Designing a small helical binder for holo-[acyl-carrier-protein] synthase

The binder covered a mostly helical surface of holo-[acyl-carrier-protein] synthase from Microbacterium, where a patch of leucines and aromatic side chains lay among arginines and acidic residues.

Target sequence: MIVGIGVDLVDIPRFERSLARTPRLLDRLFTPAEQTLKRHSLAARYAAKEALIKALGGSDGVHWTDIEVASEPSGRPVFALAGETAATVEARGITAVHLSLSHDGGLATAYVVAEAPDAPMDASGAGASAGAVAEASVDPTGGAR

Starting binder, 63 residues: SSEEEFDEYFDEVIRELEEAGLEETLEAIARAKSDEEAIKAAKAHGLTHLEALEILFRLRERQ

Here is the predicted structure of the unmutated complex.
């Protein structure tokens, strides 16, 4: 089931000017692998990370450099999560994080959908009751040994 | 030049915060003991993560 959705929109020229004037942003926002990309590609990745944080409902336990936006061979963007951020996502029961990127007219946008399994199947009294009852019938004659 | 654009952009963001009456946000960023604390304060007042980082770096440079 869907447990979070996030969207973000980035002005690419403005983002590129920010990186040009404040190069230290690269190390705070992006992994070393991402920093080899062209600036307009980084704008989309910035949007993706903002959208992910929105889909998670906030930044607690989330670090920007734990989030890498990679490409599958097809060119499809995907998240690769590491460190505390991966642990936070896992602790929330999130099993899939979907990402879509688009750009047009000098804007980059990212959509993120976070999914968790449907409500857990009740391991209901059928199985648990049978096991508990069977255990209670154990013969206590261990002393005859 | 790009340096003049930096100063104009930064001054515009600061002016917008002051005009909106968000002086407490600027003070919280300046007094924050960690970058994480500063960024949280800025985002609580509607700034983007990028804007928060740029303000933080400029304030650190002016010290």
């Amino acid at each position: 089931m869907i447990v979070g959705i996030g969207v973000d929109l980035v002005d690419i020229p403005r983002f590129e000017r920010s990186l040009a004037r404040t190069p230290r942003l690269l190390d705070r926002l992006f992994t070393p692998a991402e920093q080899t990309l062209k600036r307009h590609s980084l704008a989309a990745r910035y949007a993706a990370k903002e959208a992910l944080i929105k889909a998670l409902g906030g930044s607690d336990g989330v670090h920007w450099t734990d989030i890498e936006v990679a490409s599958e061979p097809s060119g499809r963007p995907v998240f690769a999560l590491a460190g505390e951020t991966a642990a936070t996502v896992e602790a929330r029961g999130i099993t899939a994080v979907h990402l879509s990127l688009s750009h047009d007219g000098g804007l980059a946008t990212a959509y993120v959908v976070a999914e968790a399994p449907d409500a857990p199947m009740d391991a209901s009294g059928a199985g648990a009751s049978a096991g508990a009852v069977a255990e209670a019938s154990v013969d206590p004659t261990g002393g005859a040994r | 030049s790009s340096e003049e654009e930096f100063d104009e952009y930064f001054d515009e963001v600061i002016r917008e915060l002051e005009e909106a009456g968000l002086e407490e946000t600027l003070e919280a960023i300046a007094r924050a003991k960690s970058d994480e604390e500063a960024i949280k304060a800025a985002k609580a007042h509607g700034l983007t993560h990028l804007e928060a980082l740029e303000i933080l770096f400029r304030l650190r440079e002016r010290q």

All structures and binding effects described here came from computer prediction, and none was measured in a laboratory. Each trial changed the binder and was compared with the working design, the best one up to that point.

1. Phenylalanine 57 to isoleucine altered a residue in the binder's fourth helix that lay against the target's Thr22, Arg24, Leu25 and Arg28. Predicted affinity rose, and the change was kept. Isoleucine held all these contacts except Arg28, while two salt bridges elsewhere disappeared. The binder's Leu50 and Glu54 each gained a contact, so the smaller side chain may have let the helix settle better.

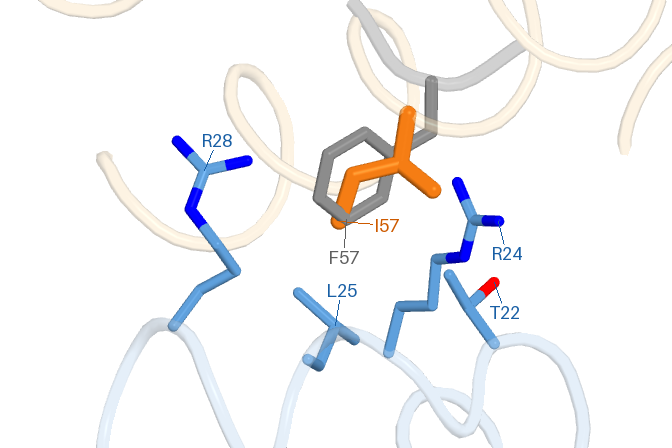
Phenylalanine 57 to isoleucine, with the old side chain gray, the new one orange, and target Thr22, Arg24, Leu25 and Arg28 blue. Throughout, dashed lines are the polar contacts of just the one model drawn; only those that persist from model to model count as bonds in the text.

2. Histidine 49 to alanine, at the start of that helix, removed a ring that touched and hydrogen-bonded to target Trp64. The result was a rise in predicted affinity, and alanine stayed. It packed against target Tyr46 and Trp64, its backbone bonded to Tyr46 and Glu50, and both missing salt bridges returned. A close backbone approach was probably worth more than histidine's hydrogen bond.

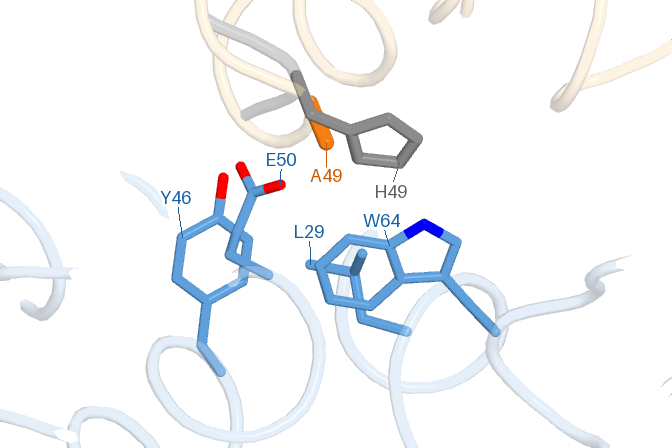
Histidine 49 to alanine, beside target Leu29, Tyr46, Glu50 and Trp64.

3. This trial combined lysine 43 to arginine, leucine 50 to serine and arginine 58 to leucine. The lysine had paired with target Glu50, the leucine had nestled among target Phe15, Ser18, Leu25 and Tyr46, and the arginine had grazed target Arg21 and Thr22. Predicted affinity fell, and the set was dropped. The binder's Arg43 kept the salt bridge and Leu58 made no lasting contact, while Ser50 reached only Tyr46. Vacating the hydrophobic patch was the likeliest cost, though it was not tested alone.

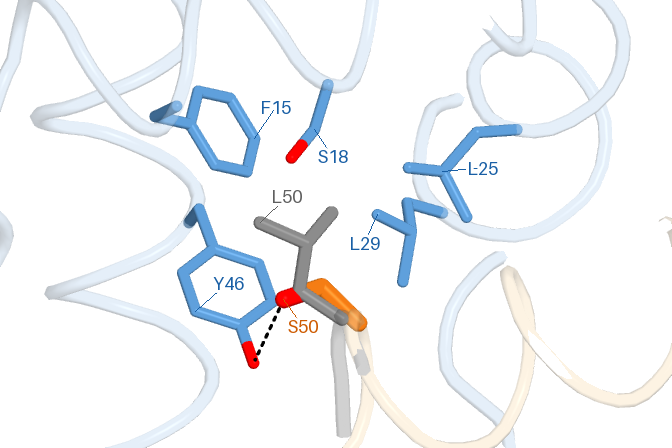
Leucine 50 to serine, with target Phe15, Ser18, Leu25, Leu29 and Tyr46.

4. Alanine 49 to phenylalanine put a ring where the binder had sat close against target Tyr46, Glu50 and Trp64. Predicted affinity fell sharply, so alanine remained. The ring touched target Leu29, Tyr46 and Trp64, but both backbone hydrogen bonds were lost, as was the binder's salt bridge from Lys43. As with histidine, bulk seemed to hold the helix end away.

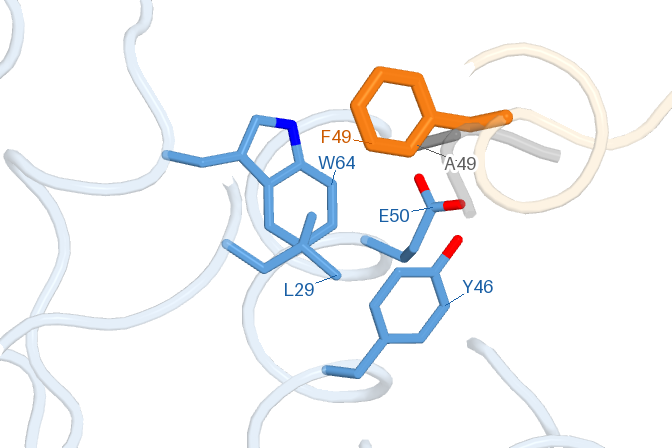
Alanine 49 to phenylalanine, near target Leu29, Tyr46, Glu50 and Trp64.

5. Glutamate 36 to isoleucine came with leucine 53 to glutamate and arginine 58 to proline. The leucine had rested on target Leu29, while the glutamate had skimmed target Val62 and His63, and the arginine Arg21 and Thr22. A steep fall in predicted affinity ruled out the set. The binder could not be placed reliably, leaving no contacts to interpret. A charge against a hydrophobic surface and a proline within a helix were both plausible causes.

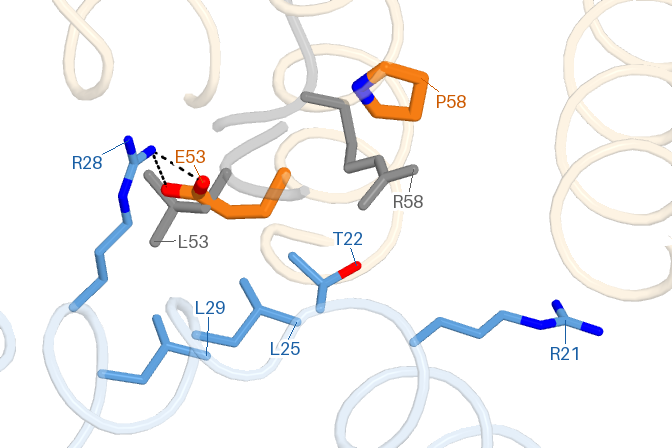
Leucine 53 to glutamate and arginine 58 to proline, with target Arg21, Thr22, Leu25, Arg28 and Leu29.

6. Next came phenylalanine 6 to arginine, lysine 43 to tyrosine and leucine 50 to isoleucine. The old residues had met, respectively, the target's Arg21, its Glu50 and its patch around Leu25. Predicted affinity rose, and all three entered the working design. The binder's Arg6 hydrogen-bonded to the backbone of target Arg21, and its Ile50 added target Leu29 to the leucine's contacts. Its Tyr43 traded the salt bridge for a hydrogen bond to target Glu50 and packed against Glu50, Ile53 and Ser59. Broader packing may have helped, but no one change could be credited.

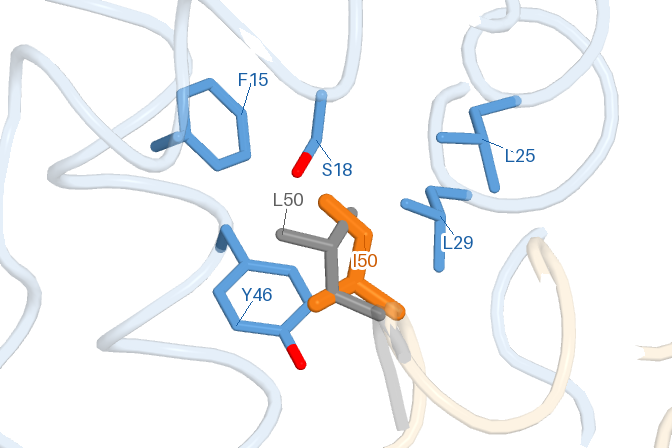
Leucine 50 to isoleucine, among target Phe15, Ser18, Leu25, Leu29 and Tyr46.

7. Threonine 48 to serine trimmed a binder loop residue that only brushed target Tyr46 and Glu50. Predicted affinity held about level, and threonine stayed. Serine made the same faint contacts, suggesting that the methyl group contributed little.

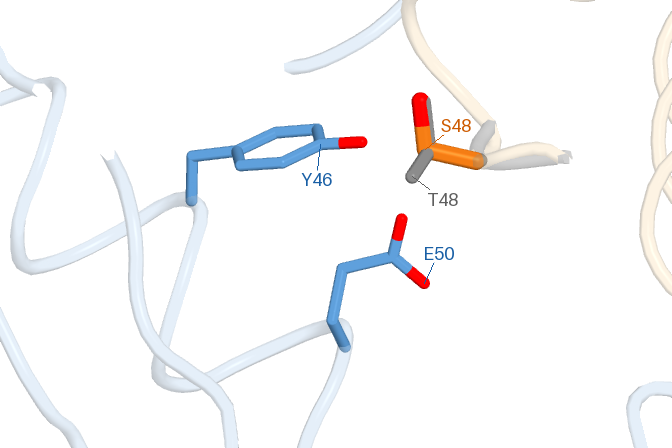
Threonine 48 to serine, next to target Tyr46 and Glu50.

8. Three side chains were shortened: lysine 40 to glycine, tyrosine 43 to asparagine and isoleucine 57 to valine. The lysine had paired with target Asp60, the tyrosine had covered target Glu50, Ile53 and Ser59, and the isoleucine had spanned target Thr22, Arg24, Leu25 and Arg28. Predicted affinity went down, and none was kept. Glycine lost the salt bridge, asparagine scarcely reached Ile53, and valine lost Leu25. Any of these losses could have mattered.

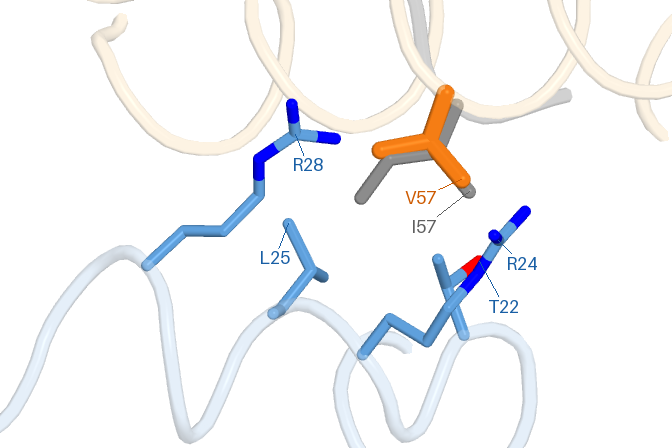
Isoleucine 57 to valine, against target Thr22, Arg24, Leu25 and Arg28.

9. Tyrosine 43 to lysine, alanine 49 to histidine and isoleucine 50 to leucine restored three starting residues. The outgoing ones had, respectively, covered target Glu50, Ile53 and Ser59, bonded through the backbone to target Tyr46 and Glu50, and filled the hydrophobic patch. The fall in predicted affinity was large, and the reversions were discarded. Lysine hardly met Glu50, histidine bonded to Trp64 in place of the backbone pairings, and leucine missed target Leu29. The binder's Glu36 also lost target His63. This supported the earlier changes as a group.

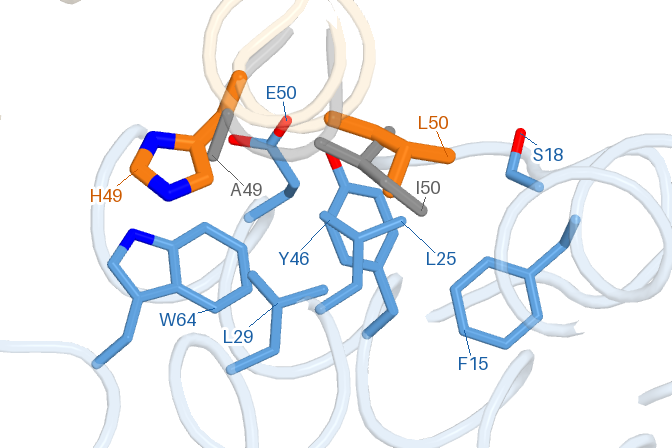
Isoleucine 50 to leucine and alanine 49 to histidine, with target Phe15, Leu25, Leu29, Tyr46, Glu50 and Trp64.

10. Aspartate 35 to glutamate and lysine 40 to arginine altered the partners of target Arg28 and Asp60, while isoleucine 50 to valine altered the residue in the hydrophobic patch. Predicted affinity declined, leaving the working design in place. Both salt bridges survived, but valine no longer reached target Phe15 or Ser18. An underfilled patch was the simplest explanation, although valine was not tried separately.

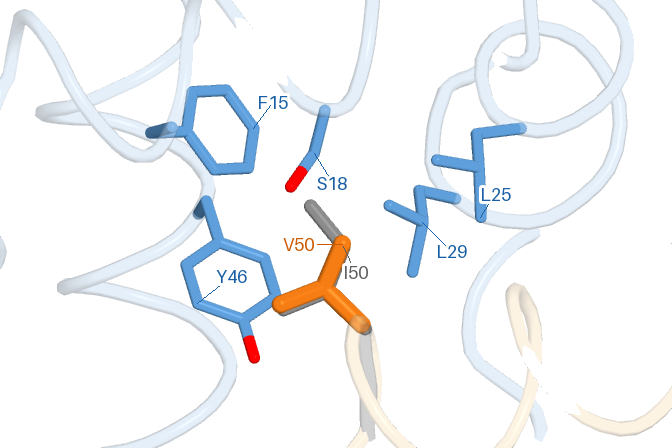
Isoleucine 50 to valine, facing target Phe15, Ser18, Leu25, Leu29 and Tyr46.

11. The binder's first helix received tyrosine 9 to glutamate, valine 13 to isoleucine and alanine 20 to arginine. Only the tyrosine had steadily touched the target, at Arg21. Predicted affinity rose, and all three were carried forward. The binder's Glu9 formed a salt bridge with Arg21, its Ile13 grazed that residue, and its Arg20 made no stable contact. Its Arg58 also gained hydrogen bonds to target Thr22 and the Arg21 backbone. The new charge pair was a likely contributor, though never isolated.

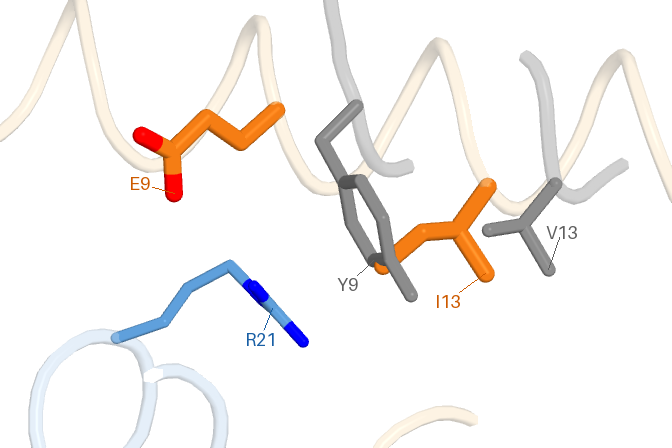
Tyrosine 9 to glutamate and valine 13 to isoleucine, around target Arg21.

12. Threonine 48 to serine was tried on this newer design, where threonine still lay lightly against target Tyr46 and Glu50. Predicted affinity was essentially unchanged, and serine was not adopted. Its contacts were again marginal.

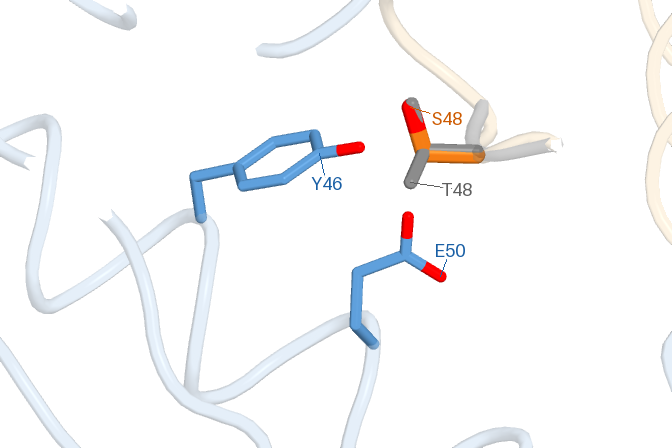
Threonine 48 to serine, alongside target Tyr46 and Glu50.

13. Serine 1 to methionine, glutamate 18 to arginine and alanine 42 to glycine replaced residues with no persistent target contact. Predicted affinity barely moved, so the set was left out. Methionine lay against target Arg17 and Arg21, the other two stayed clear, and the binder's Leu53 lost target Arg28. Packing by a flexible chain end may have been worth little.

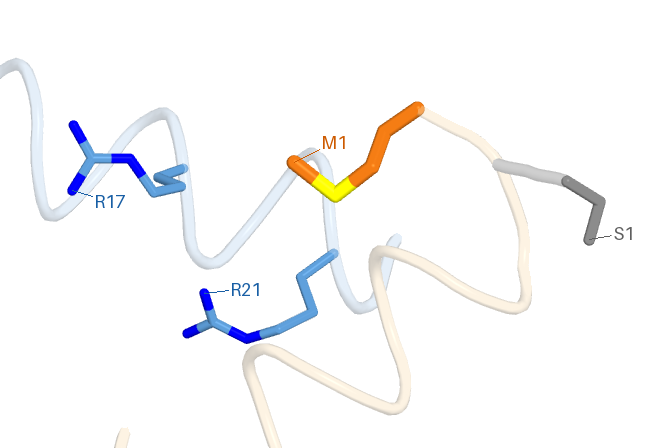
Serine 1 to methionine near target Arg17 and Arg21, with the old binder laid onto the new pose.

14. Glutamate 61 to alanine removed the binder's salt-bridge partner for target Arg24. Predicted affinity stayed about the same, and glutamate was retained. Alanine made no regular contact, so the bridge seemed dispensable, perhaps because water competed for both charges.

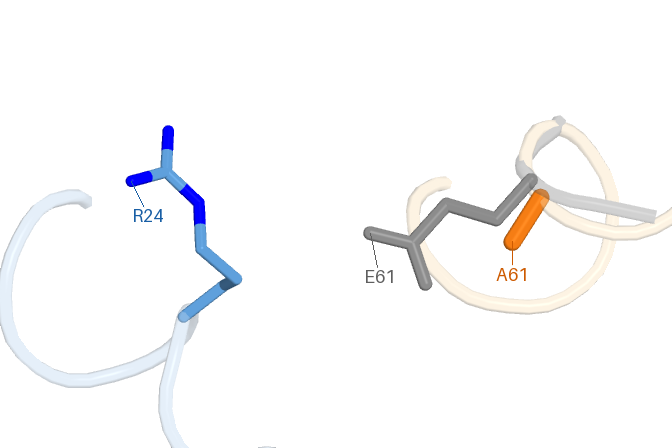
Glutamate 61 to alanine, opposite target Arg24.

15. Leucine 53 to phenylalanine enlarged a binder residue resting on target Arg28 and Leu29. Predicted affinity dropped, and leucine stayed. The ring kept both contacts and added target Trp64, so lost contacts did not explain the result; crowding was one possibility.

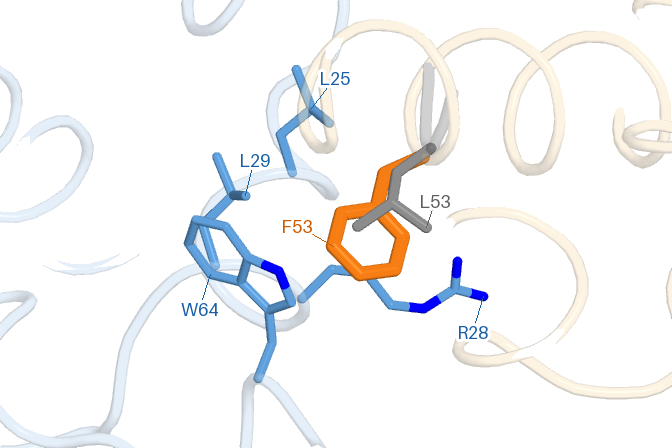
Leucine 53 to phenylalanine, among target Leu25, Arg28, Leu29 and Trp64.

16. Phenylalanine 10 to glutamate changed a first-helix residue that only just met target Arg21. Predicted affinity fell, and the change was rejected. Glutamate found no steady partner on the target. So faint a lost contact explained little, and the ring may instead have supported the binder's own fold.

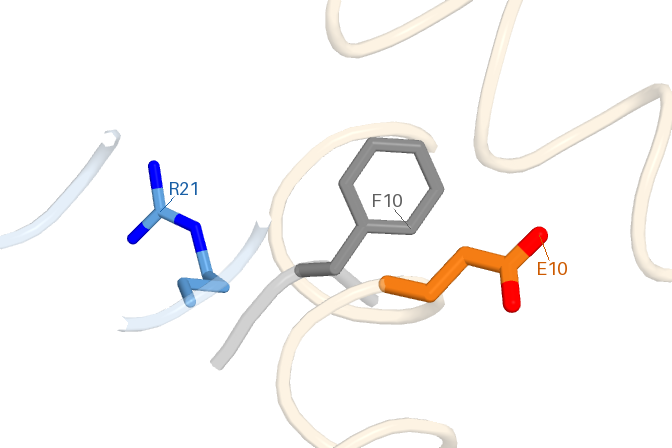
Phenylalanine 10 to glutamate, near target Arg21.

17. Leucine 17 to lysine and glutamate 23 to glycine, both at positions without steady target contact, accompanied glutamate 61 to alanine, at the bridge to target Arg24. There was no clear shift in predicted affinity, and the working design stood. None of the new residues engaged the target, again suggesting that this bridge was optional.

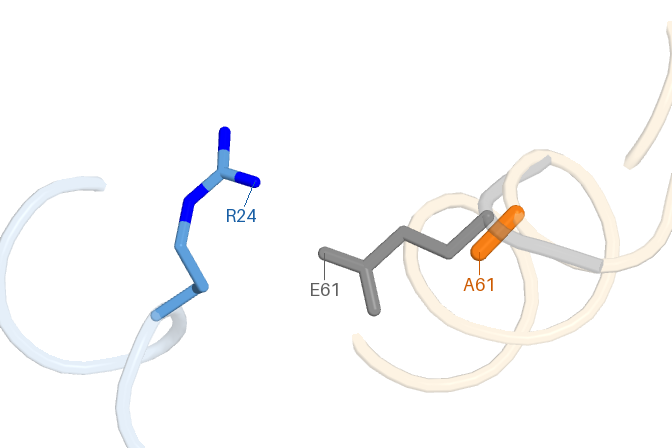
Glutamate 61 to alanine, shown with target Arg24.

The best design came from trial 11 and carried the changes from trials 1, 2, 6 and 11. Its interface was modelled with confidence, and its predicted affinity was far above that of the starting binder.

Final binder: SSEEERDEEFDEIIRELEERGLEETLEAIARAKSDEEAIKAAYAHGLTAIEALEILIRLRERQ

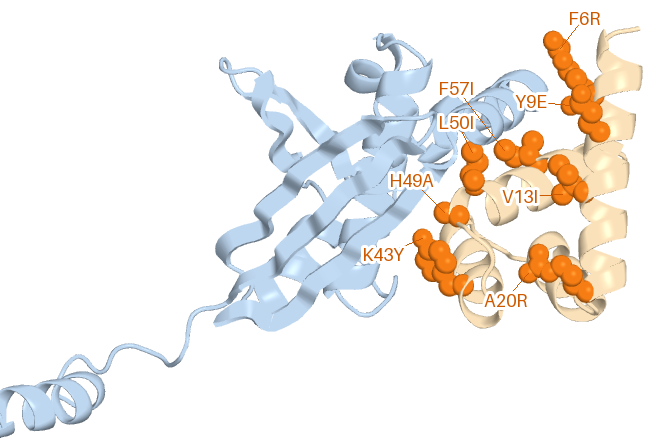
The final complex, with the target pale blue, the binder pale orange, and side chains differing from the start as orange spheres.

For this target, the predictions favored an interface built on the binder's fourth helix. That meant a small Ala49 whose backbone could reach target Tyr46 and Glu50, with medium aliphatic side chains along the patch around target Leu25 and Leu29: Ile50, Leu53 and Ile57. Around these, the favored design placed Tyr43 over target Glu50 and Ile53, Glu9 and Glu54 against target Arg21, Asp35 against target Arg28, and Lys40 against target Asp60, while its Arg58 bonded to target Thr22. The support for Ile50 and these surrounding residues came only from grouped changes or modelled contacts. The binder's Glu61 salt bridge and Thr48 methyl group mattered little.

The predictions argued against rings at binder positions 49, 53 and 57, and against replacing its Phe10 with glutamate. Less certainly, they disfavored shorter side chains at 40, 43, 50 and 57, a charge at 53 and proline at 58.